Mutations in an antibody Fv directed at a KTSC domain-containing protein

The target was a KTSC domain-containing protein from Bacteroidota: METSPTFEIILSDITMVVTSHIVANDEVFRIEFSDKRPALVVHEALGGNRPFWTSIPQGRQKEAEFFGARIAEYLKNK

The starting Fv, with its heavy chain (HC) and light chain (LC) each numbered sequentially, was: VH: QVQLQESGPGLVQPSQSLSITCTVSGFSLSLHDIHWVRQSPGKGLEWLGVIFFAGNTYYNAAFISRLSISKDNSKSQVFFKMNSLQTNDTAIYFCVRLNEGGGYFDYWGQGTLVTVSA VL: DVLMTQTPLSLPVSLGDQASISCRSSQTLLDIFGDNSLEWYLQKPGQSPKLLIYKASNRFSGVPDRFSGSGSGTDFTLKISRVEAADLGVYYCFQRLGRTLTFGGGTKLEIK

Here is the predicted structure of the unmutated complex.
Amino acid sequence: METSPTFEIILSDITMVVTSHIVANDEVFRIEFSDKRPALVVHEALGGNRPFWTSIPQGRQKEAEFFGARIAEYLKNK
Amino acid sequence: QVQLQESGPGLVQPSQSLSITCTVSGFSLSLHDIHWVRQSPGKGLEWLGVIFFAGNTYYNAAFISRLSISKDNSKSQVFFKMNSLQTNDTAIYFCVRLNEGGGYFDYWGQGTLVTVSA
Amino acid sequence: DVLMTQTPLSLPVSLGDQASISCRSSQTLLDIFGDNSLEWYLQKPGQSPKLLIYKASNRFSGVPDRFSGSGSGTDFTLKISRVEAADLGVYYCFQRLGRTLTFGGGTKLEIK
């Protein structure tokens, strides 16, 4: 398995270890958490006319929106 | 105590629009996603789309051109609208809650039958 | 979209028989965690669907152990070891790994 780009985002109470992957020409982000909650895969999907963060598989939407926003901010400021 | 209940028109003529209201109780729409599924003799269960807790929507590609889902959190209501109905849109329409964290459909409405007939 | 194909469409049985239902997906249902995003629902006459199996093989709480799910990737099977009258109805497989969530076409389990 090739090493994909990995970065850390440090929040006040947890650290996110984020790895970028390409799946079917779509960039997705795998997140591992320091507080041992289950790993999460998120991506930006297009809902109607604007993007939003969602999880793969669907079902962890609150986490996807919260942690996806942190990834977006990290990437914008990099 | 969690309940979902659909209210729809029953009978719709071809080319008309369908509006269904899903009223929920026992949980907050601001914290849960609501999916729409229909059931017809020809196609069984079909997923139509979702409105997420924060208000974003995502639709089955086959329906995106004619489907609109919206909600009013303060009224505990989700609104389903589908345009340009044809006879093959005759189905039972369900609003359904996706279990947060578990990722499965845990509570279904009773369903409302919509018949599209000239 | 991920196409879900169930066979058979109708499965007549006698009470006490074993029943076996197949579901095949057009794309792998293994997610990047190695879990199969495949569920089985039973809809009894006049009722809404109820979850039986999640992640291809895990029984949901309260589901009898005569129900078992197996398979991985694109080929999945639901087995009922001793069919009871309460098991009659339509069985659906379901996936939510794809962008559009899709059900199989259903298998009606009925008395012959």

All structures and binding effects described here were computed, and none was measured.

The first mutant carried asparagine in place of LC Leu101, which lay against target Gln58. Compared with the parent sequence, meaning the best design so far, it showed a predicted loss of affinity and was dropped. No reliable complex was modelled, so a need for nonpolar packing here was only an inference.

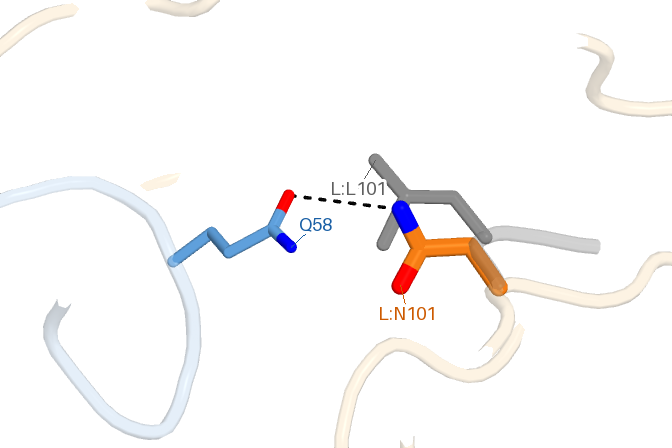
Asparagine (orange) in place of LC Leu101 (gray), beside target Gln58 (blue). Only one of the repeated predictions is pictured each time, with dashes for its possible hydrogen bonds; a bond that most other predictions lack is treated as absent in the text.

The second mutant had tyrosine in place of both HC Phe53 and LC Ser37, and lysine in place of both HC Gly101 and LC Arg99. The phenylalanine had packed against target Gln61, Lys62 and Glu65, and the arginine had paired with target Asp26, while the serine and glycine grazed target Pro57 and Gly59. The combination weakened the predicted interaction and was discarded, with no dependable structure to explain why.

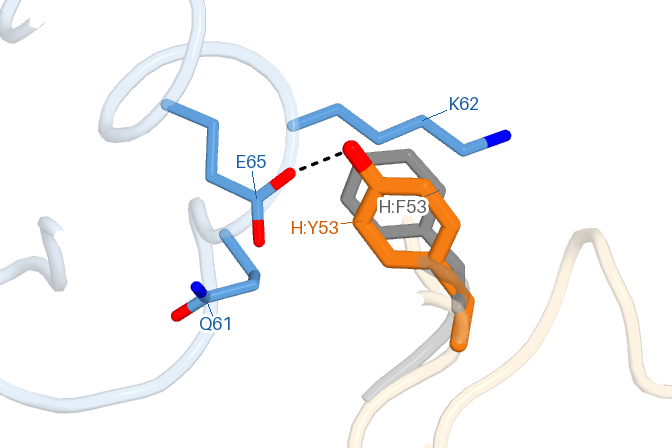
Tyrosine in place of HC Phe53, with target Gln61, Lys62 and Glu65.

Next came asparagine in place of HC Tyr58, which rested on target Phe52, with lysine, isoleucine and glutamine in place of LC Ser37, Leu97 and Arg99. The serine and leucine had bordered target Pro57, and the arginine had bridged to target Asp26. This mutant was expected to bind more weakly than the parent sequence and was not kept. Its placement was too uncertain to reveal a cause.

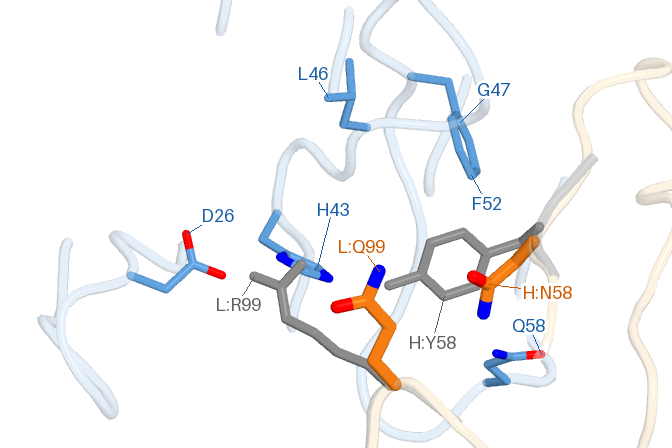
Asparagine in place of HC Tyr58 and glutamine in place of LC Arg99, overlaid on the parent pose near target Asp26, Phe52 and Gln58.

Aspartate in place of LC Phe33 removed a ring that lay against target Arg30, Ala39, Leu40 and Val41. The mutation shifted predicted binding very favorably and entered the parent sequence. The aspartate formed a salt bridge with target Arg30, suggesting that pairing this positive charge was worth more than covering the neighboring nonpolar residues.

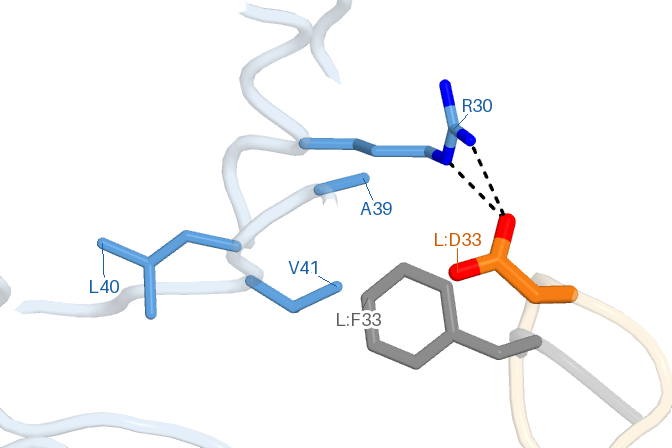
Aspartate in place of LC Phe33, with target Arg30, Ala39, Leu40 and Val41.

Tyrosine in place of HC Phe53, the ring against target Gln61, Lys62 and Glu65, was then tried alone. The computed result was a large loss in affinity, and the mutant was rejected. Tyrosine kept the packing and added a hydrogen bond to target Glu65, while HC Tyr58 lost touch with target Ala45. These small changes did not explain so large a loss.

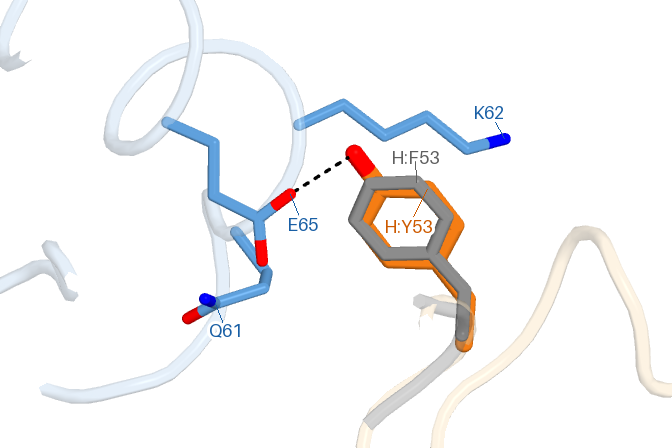
Tyrosine in place of HC Phe53, beside target Gln61, Lys62 and Glu65.

The sixth mutant combined tyrosines in place of HC Phe52 and Phe53, serine in place of HC Ala54, and phenylalanine in place of LC Arg99. The old rings had covered target Phe52, Gln61, Lys62 and Glu65, the alanine had just reached target Glu65, and the arginine had paired with target Asp26. The set appeared to help predicted binding and was carried forward.

The new hydroxyls of HC Tyr52 and Ser54 hydrogen-bonded to target Gln58 and Glu65, respectively, and HC Asn56 also bonded to that glutamate. LC Phe99 settled against target His43, Glu44, Ala45 and Thr54. These additions plausibly outweighed the lost salt bridge, but no single mutation could be credited, least of all HC Tyr53, which had fared badly alone.

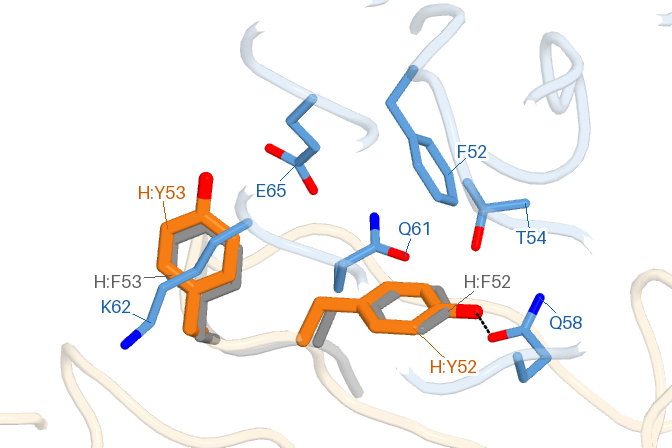
Tyrosines in place of HC Phe52 and Phe53, with target Phe52, Gln58, Gln61, Lys62 and Glu65.

Aspartate and serine in place of HC Leu31 and Asn99 came with leucine and glutamine in place of LC Ile32 and Gly98. The old HC residues had contacted target Lys62 and, faintly, Gly59. The isoleucine had touched target His21, Arg30 and Val41, and the glycine backbone had bonded to target Gln58. Relative to the parent sequence, this mutant showed a predicted gain in affinity and replaced it.

HC Asp31 formed a salt bridge with target Lys62, LC Leu32 stayed on target His21 and Val41, and the other new residues made no lasting contact. The charge pair was a likely contributor, although it was not tested separately.

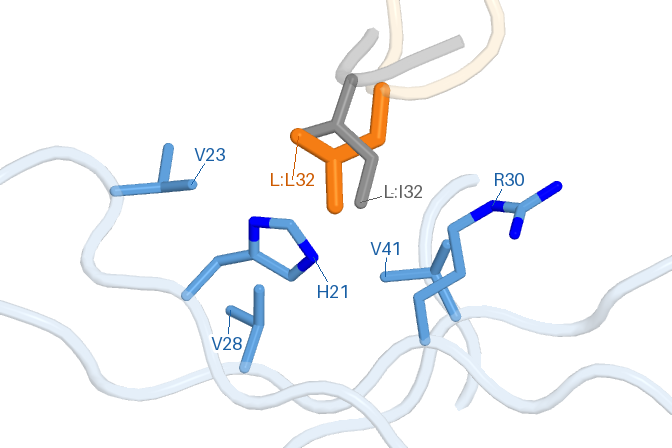
Leucine in place of LC Ile32, with target His21, Arg30 and Val41.

The eighth mutant had histidine and tyrosine in place of HC Tyr53 and Leu98, and lysine and methionine in place of LC Asp31 and Leu97. Only HC Tyr53 had made substantial contact, along the target helix bearing Gln61, Lys62 and Glu65. These mutations greatly weakened the predicted interaction and were dropped. The model gave no trustworthy arrangement from which to assign blame.

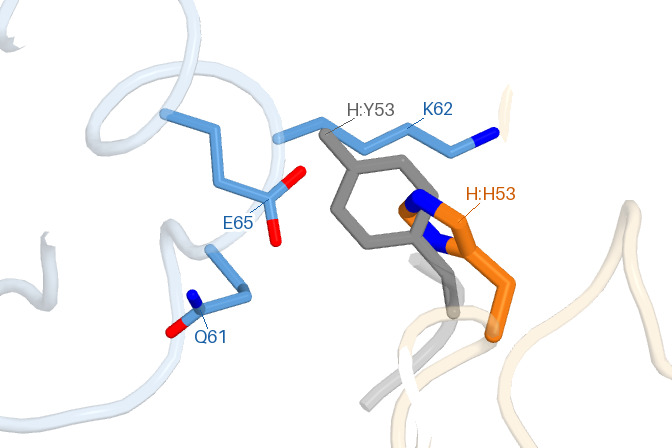
Histidine in place of HC Tyr53, with target Gln61, Lys62 and Glu65.

Threonine, phenylalanine and asparagine were put in place of HC Ser30, Tyr53 and Gly103, with leucine in place of LC Ser37. Apart from the tyrosine on the helix, the old residues had only skimmed the target. The mutant was expected to bind far more weakly and was set aside. The backbone of HC Thr30 bonded to target Lys62 and LC Leu37 met target Pro57, but LC Arg96 lost its main-chain hydrogen bond with target Gln58. Added bulk may have disturbed the fit around that loop.

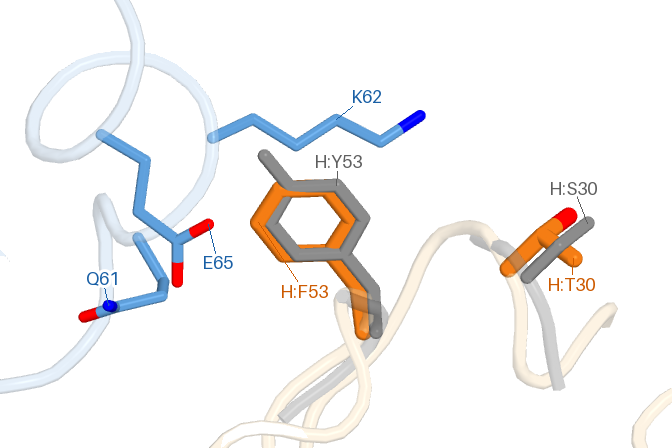
Phenylalanine in place of HC Tyr53 and threonine in place of HC Ser30, with target Gln61, Lys62 and Glu65.

The tenth mutant carried threonine in place of HC Asp33, tyrosine in place of LC Ser37, and asparagines in place of LC Arg96 and Phe99. The first two had grazed target Gln61 and Pro57, the arginine had held the backbone of target Gln58, and the phenylalanine had covered target Thr54 and Gln58. Predicted binding shifted very unfavorably, so the parent sequence stood. LC Asn99 hydrogen-bonded to target His43 and Gln58, but LC Asn96 merely rested against the latter, and LC Leu101 lost its packing there. The new bonds apparently could not repay those losses.

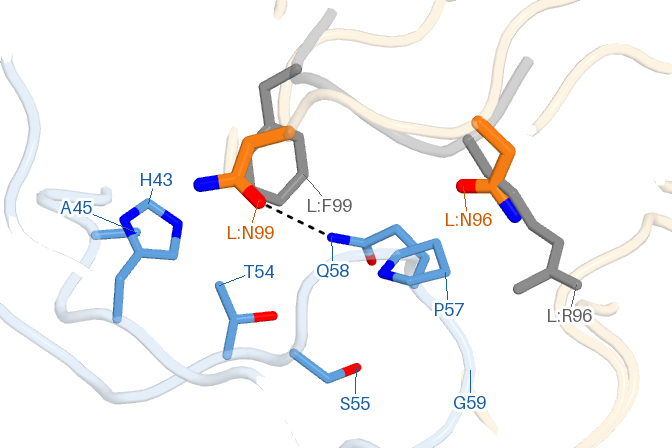
Asparagines in place of LC Phe99 and Arg96, with target His43, Thr54, Pro57 and Gln58.

Leucines in place of HC Tyr53 and Tyr58 were joined by valines in place of HC Gly101 and LC Leu32. The tyrosines had covered the target helix and target Leu46, Gly47 and Phe52. The glycine had bordered target Gly59, and the old leucine had met target His21 and Val41. The calculation returned a large loss in affinity, and the mutant was rejected. HC Leu53 and Asn56 lost target Glu65, while HC Leu58 exchanged target Leu46 and Gly47 for Ala45. Leucine perhaps spanned these surfaces less well than a ring.

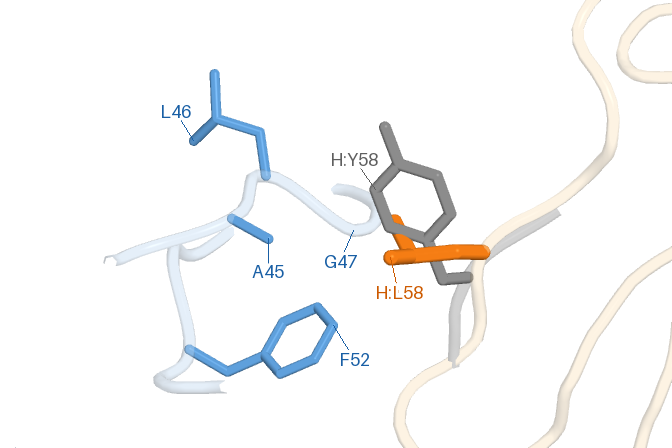
Leucine in place of HC Tyr58, with target Ala45, Leu46, Gly47 and Phe52.

The twelfth mutant had aspartate, histidine and methionine in place of HC Tyr52, Asn56 and Glu100, and tryptophan in place of LC Arg96. The tyrosine and asparagine had flanked target Phe52 and bonded to target Gln58 and Glu65. The glutamate had grazed target Lys62, and the arginine had held the target Gln58 backbone. The set appeared to hurt predicted binding severely and was discarded. No credible complex emerged, so the removal of hydrogen-bonding groups remained only a possible cause.

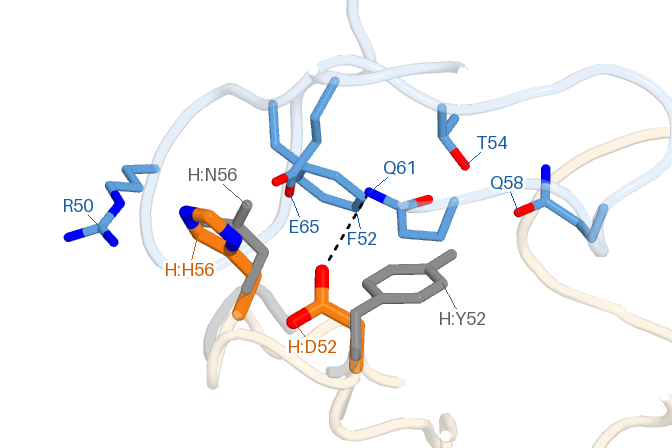
Aspartate in place of HC Tyr52 and histidine in place of HC Asn56, with target Phe52, Gln58, Gln61 and Glu65.

Phenylalanines in place of HC Tyr52 and Tyr53 came with asparagine and tryptophan in place of LC Asp33 and Leu97. The tyrosines had engaged target Phe52, Gln58 and the helix, the aspartate had paired with target Arg30, and the leucine had skimmed target Ile56 and Pro57. Against the parent sequence, the mutant showed a predicted loss of affinity and was not kept. The rings still packed and LC Trp97 reached target Val23, but the hydroxyl bond to target Gln58 vanished, and neutral hydrogen bonds replaced the salt bridge. Either loss could have mattered.

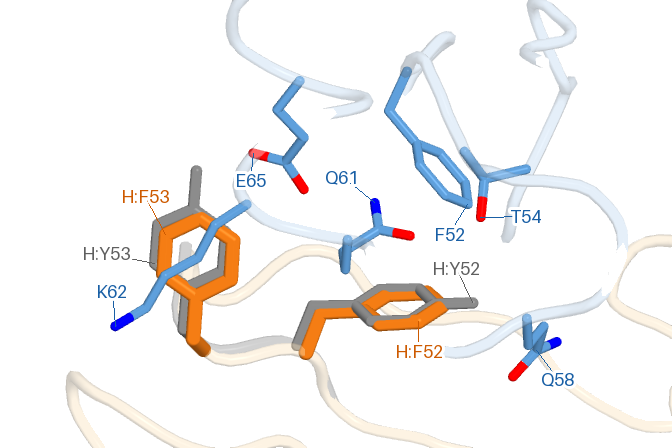
Phenylalanines in place of HC Tyr52 and Tyr53, with target Phe52, Gln58, Gln61, Lys62 and Glu65.

Glutamate in place of HC Asp31 lengthened the side chain paired with target Lys62. It left the predicted interaction about the same, and aspartate was retained. Glutamate preserved the salt bridge and added packing and a backbone hydrogen bond to the same lysine, which suggested that charge mattered more than reach.

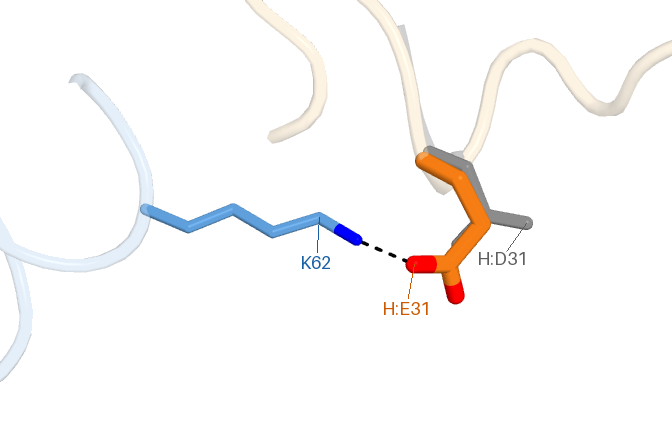
Glutamate in place of HC Asp31, beside target Lys62.

The fifteenth mutant carried phenylalanine in place of HC Tyr53, on the target helix, with threonine, valine and isoleucine in place of LC Asp31, Leu32 and Leu101. The aspartate had grazed target Pro57, and the leucines had met target His21, Val41 and Gln58. Much weaker binding was expected, and the parent sequence stood. Although LC Thr31 and Val32 gained packing, LC Ile101 scarcely reached target Gln58, and LC Arg96 lost its main-chain bond there. A looser hold on that loop was a plausible cause.

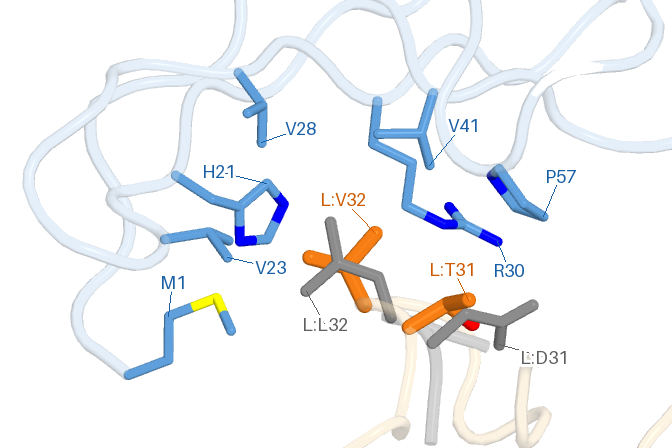
Valine in place of LC Leu32 and threonine in place of LC Asp31, with target His21, Arg30, Val41 and Pro57.

Glycine and methionine in place of HC Asp31 and Tyr58 were combined with glutamine and arginine in place of LC Asp33 and Phe99. The aspartates had paired with target Lys62 and Arg30. The tyrosine had covered target Leu46, Gly47 and Phe52, and the phenylalanine target Thr54 and Gln58. Modelled binding shifted unfavorably, and the mutations were dropped. HC Met58 kept only target Phe52, while the other new residues made hydrogen bonds involving backbone atoms, probably a poor exchange for the salt bridges.

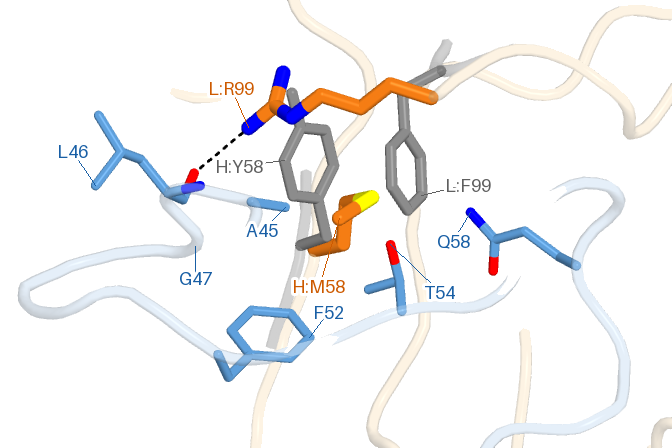
Methionine in place of HC Tyr58 and arginine in place of LC Phe99, with target Leu46, Gly47, Phe52, Thr54 and Gln58.

The seventeenth mutant had glutamine and arginine in place of HC Tyr53 and Tyr58, and tyrosines in place of LC Asp33 and Leu97. The old rings had covered the target helix and the patch around target Phe52, the aspartate had paired with target Arg30, and the leucine had skimmed target Ile56 and Pro57. The computed result was a large loss in affinity, and the mutant was rejected. The new tyrosines found nonpolar contacts, including target Val41 and Val23, but the salt bridge disappeared, HC Gln53 kept only target Gln61, and HC Arg58 hardly met the target. The added LC packing seemingly could not compensate.

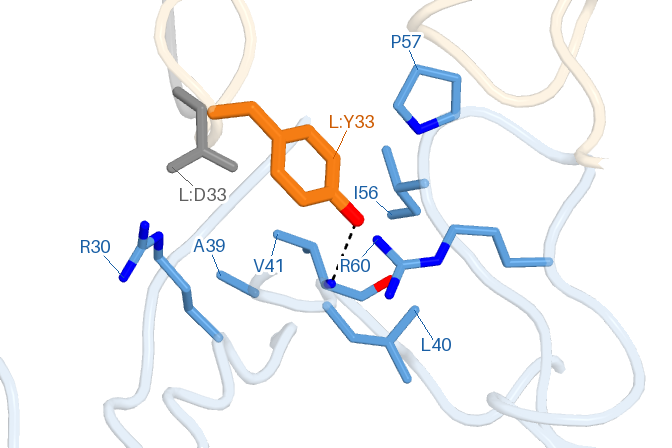
Tyrosine in place of LC Asp33, with target Arg30, Ala39, Leu40, Val41 and Pro57.

The best design was the seventh mutant, which inherited the mutations of the fourth and sixth. It had a confidently modelled interface and was predicted to bind far better than the starting Fv.

Its sequence was: VH: QVQLQESGPGLVQPSQSLSITCTVSGFSLSDHDIHWVRQSPGKGLEWLGVIYYSGNTYYNAAFISRLSISKDNSKSQVFFKMNSLQTNDTAIYFCVRLSEGGGYFDYWGQGTLVTVSA VL: DVLMTQTPLSLPVSLGDQASISCRSSQTLLDLDGDNSLEWYLQKPGQSPKLLIYKASNRFSGVPDRFSGSGSGTDFTLKISRVEAADLGVYYCFQRLQFTLTFGGGTKLEIK

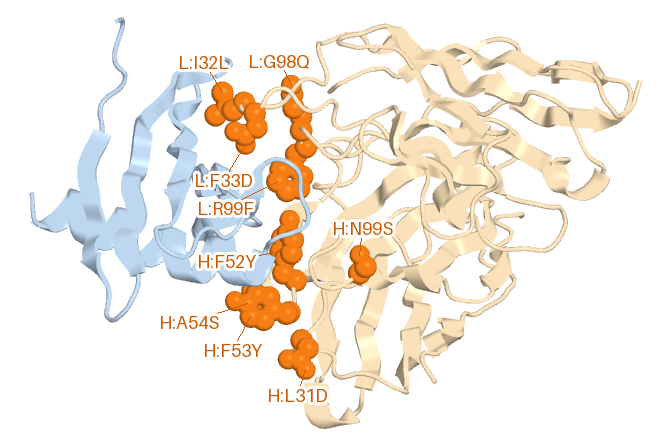
The final complex, with the target pale blue, the binder pale orange, and side chains that differ from the start shown as orange spheres.

Overall, the predictions favored acidic side chains opposite the target's positive charges. The clearest case was LC Asp33 against target Arg30, and either aspartate or glutamate served at HC position 31 against target Lys62. They also favored aromatic packing supported by hydrogen bonds, with HC Tyr52 and Tyr58 around target Phe52 and the small polar HC Ser54 and Asn56 at target Glu65. An aromatic ring at HC position 53 covered the target helix, although tyrosine was not shown to be better than phenylalanine.

At target Gln58, the favored arrangement combined hydrogen bonds from HC Tyr52 and LC Arg96 with nonpolar packing from LC Phe99 and Leu101, while LC Leu32 covered target His21 and Val41. The predictions disfavored asparagine at LC position 101. On the less direct evidence of combined mutations, they also disfavored neutralizing the salt-bridging acids, replacing the HC rings with nonaromatic side chains, and gaining peripheral packing at the expense of the hold on target Gln58.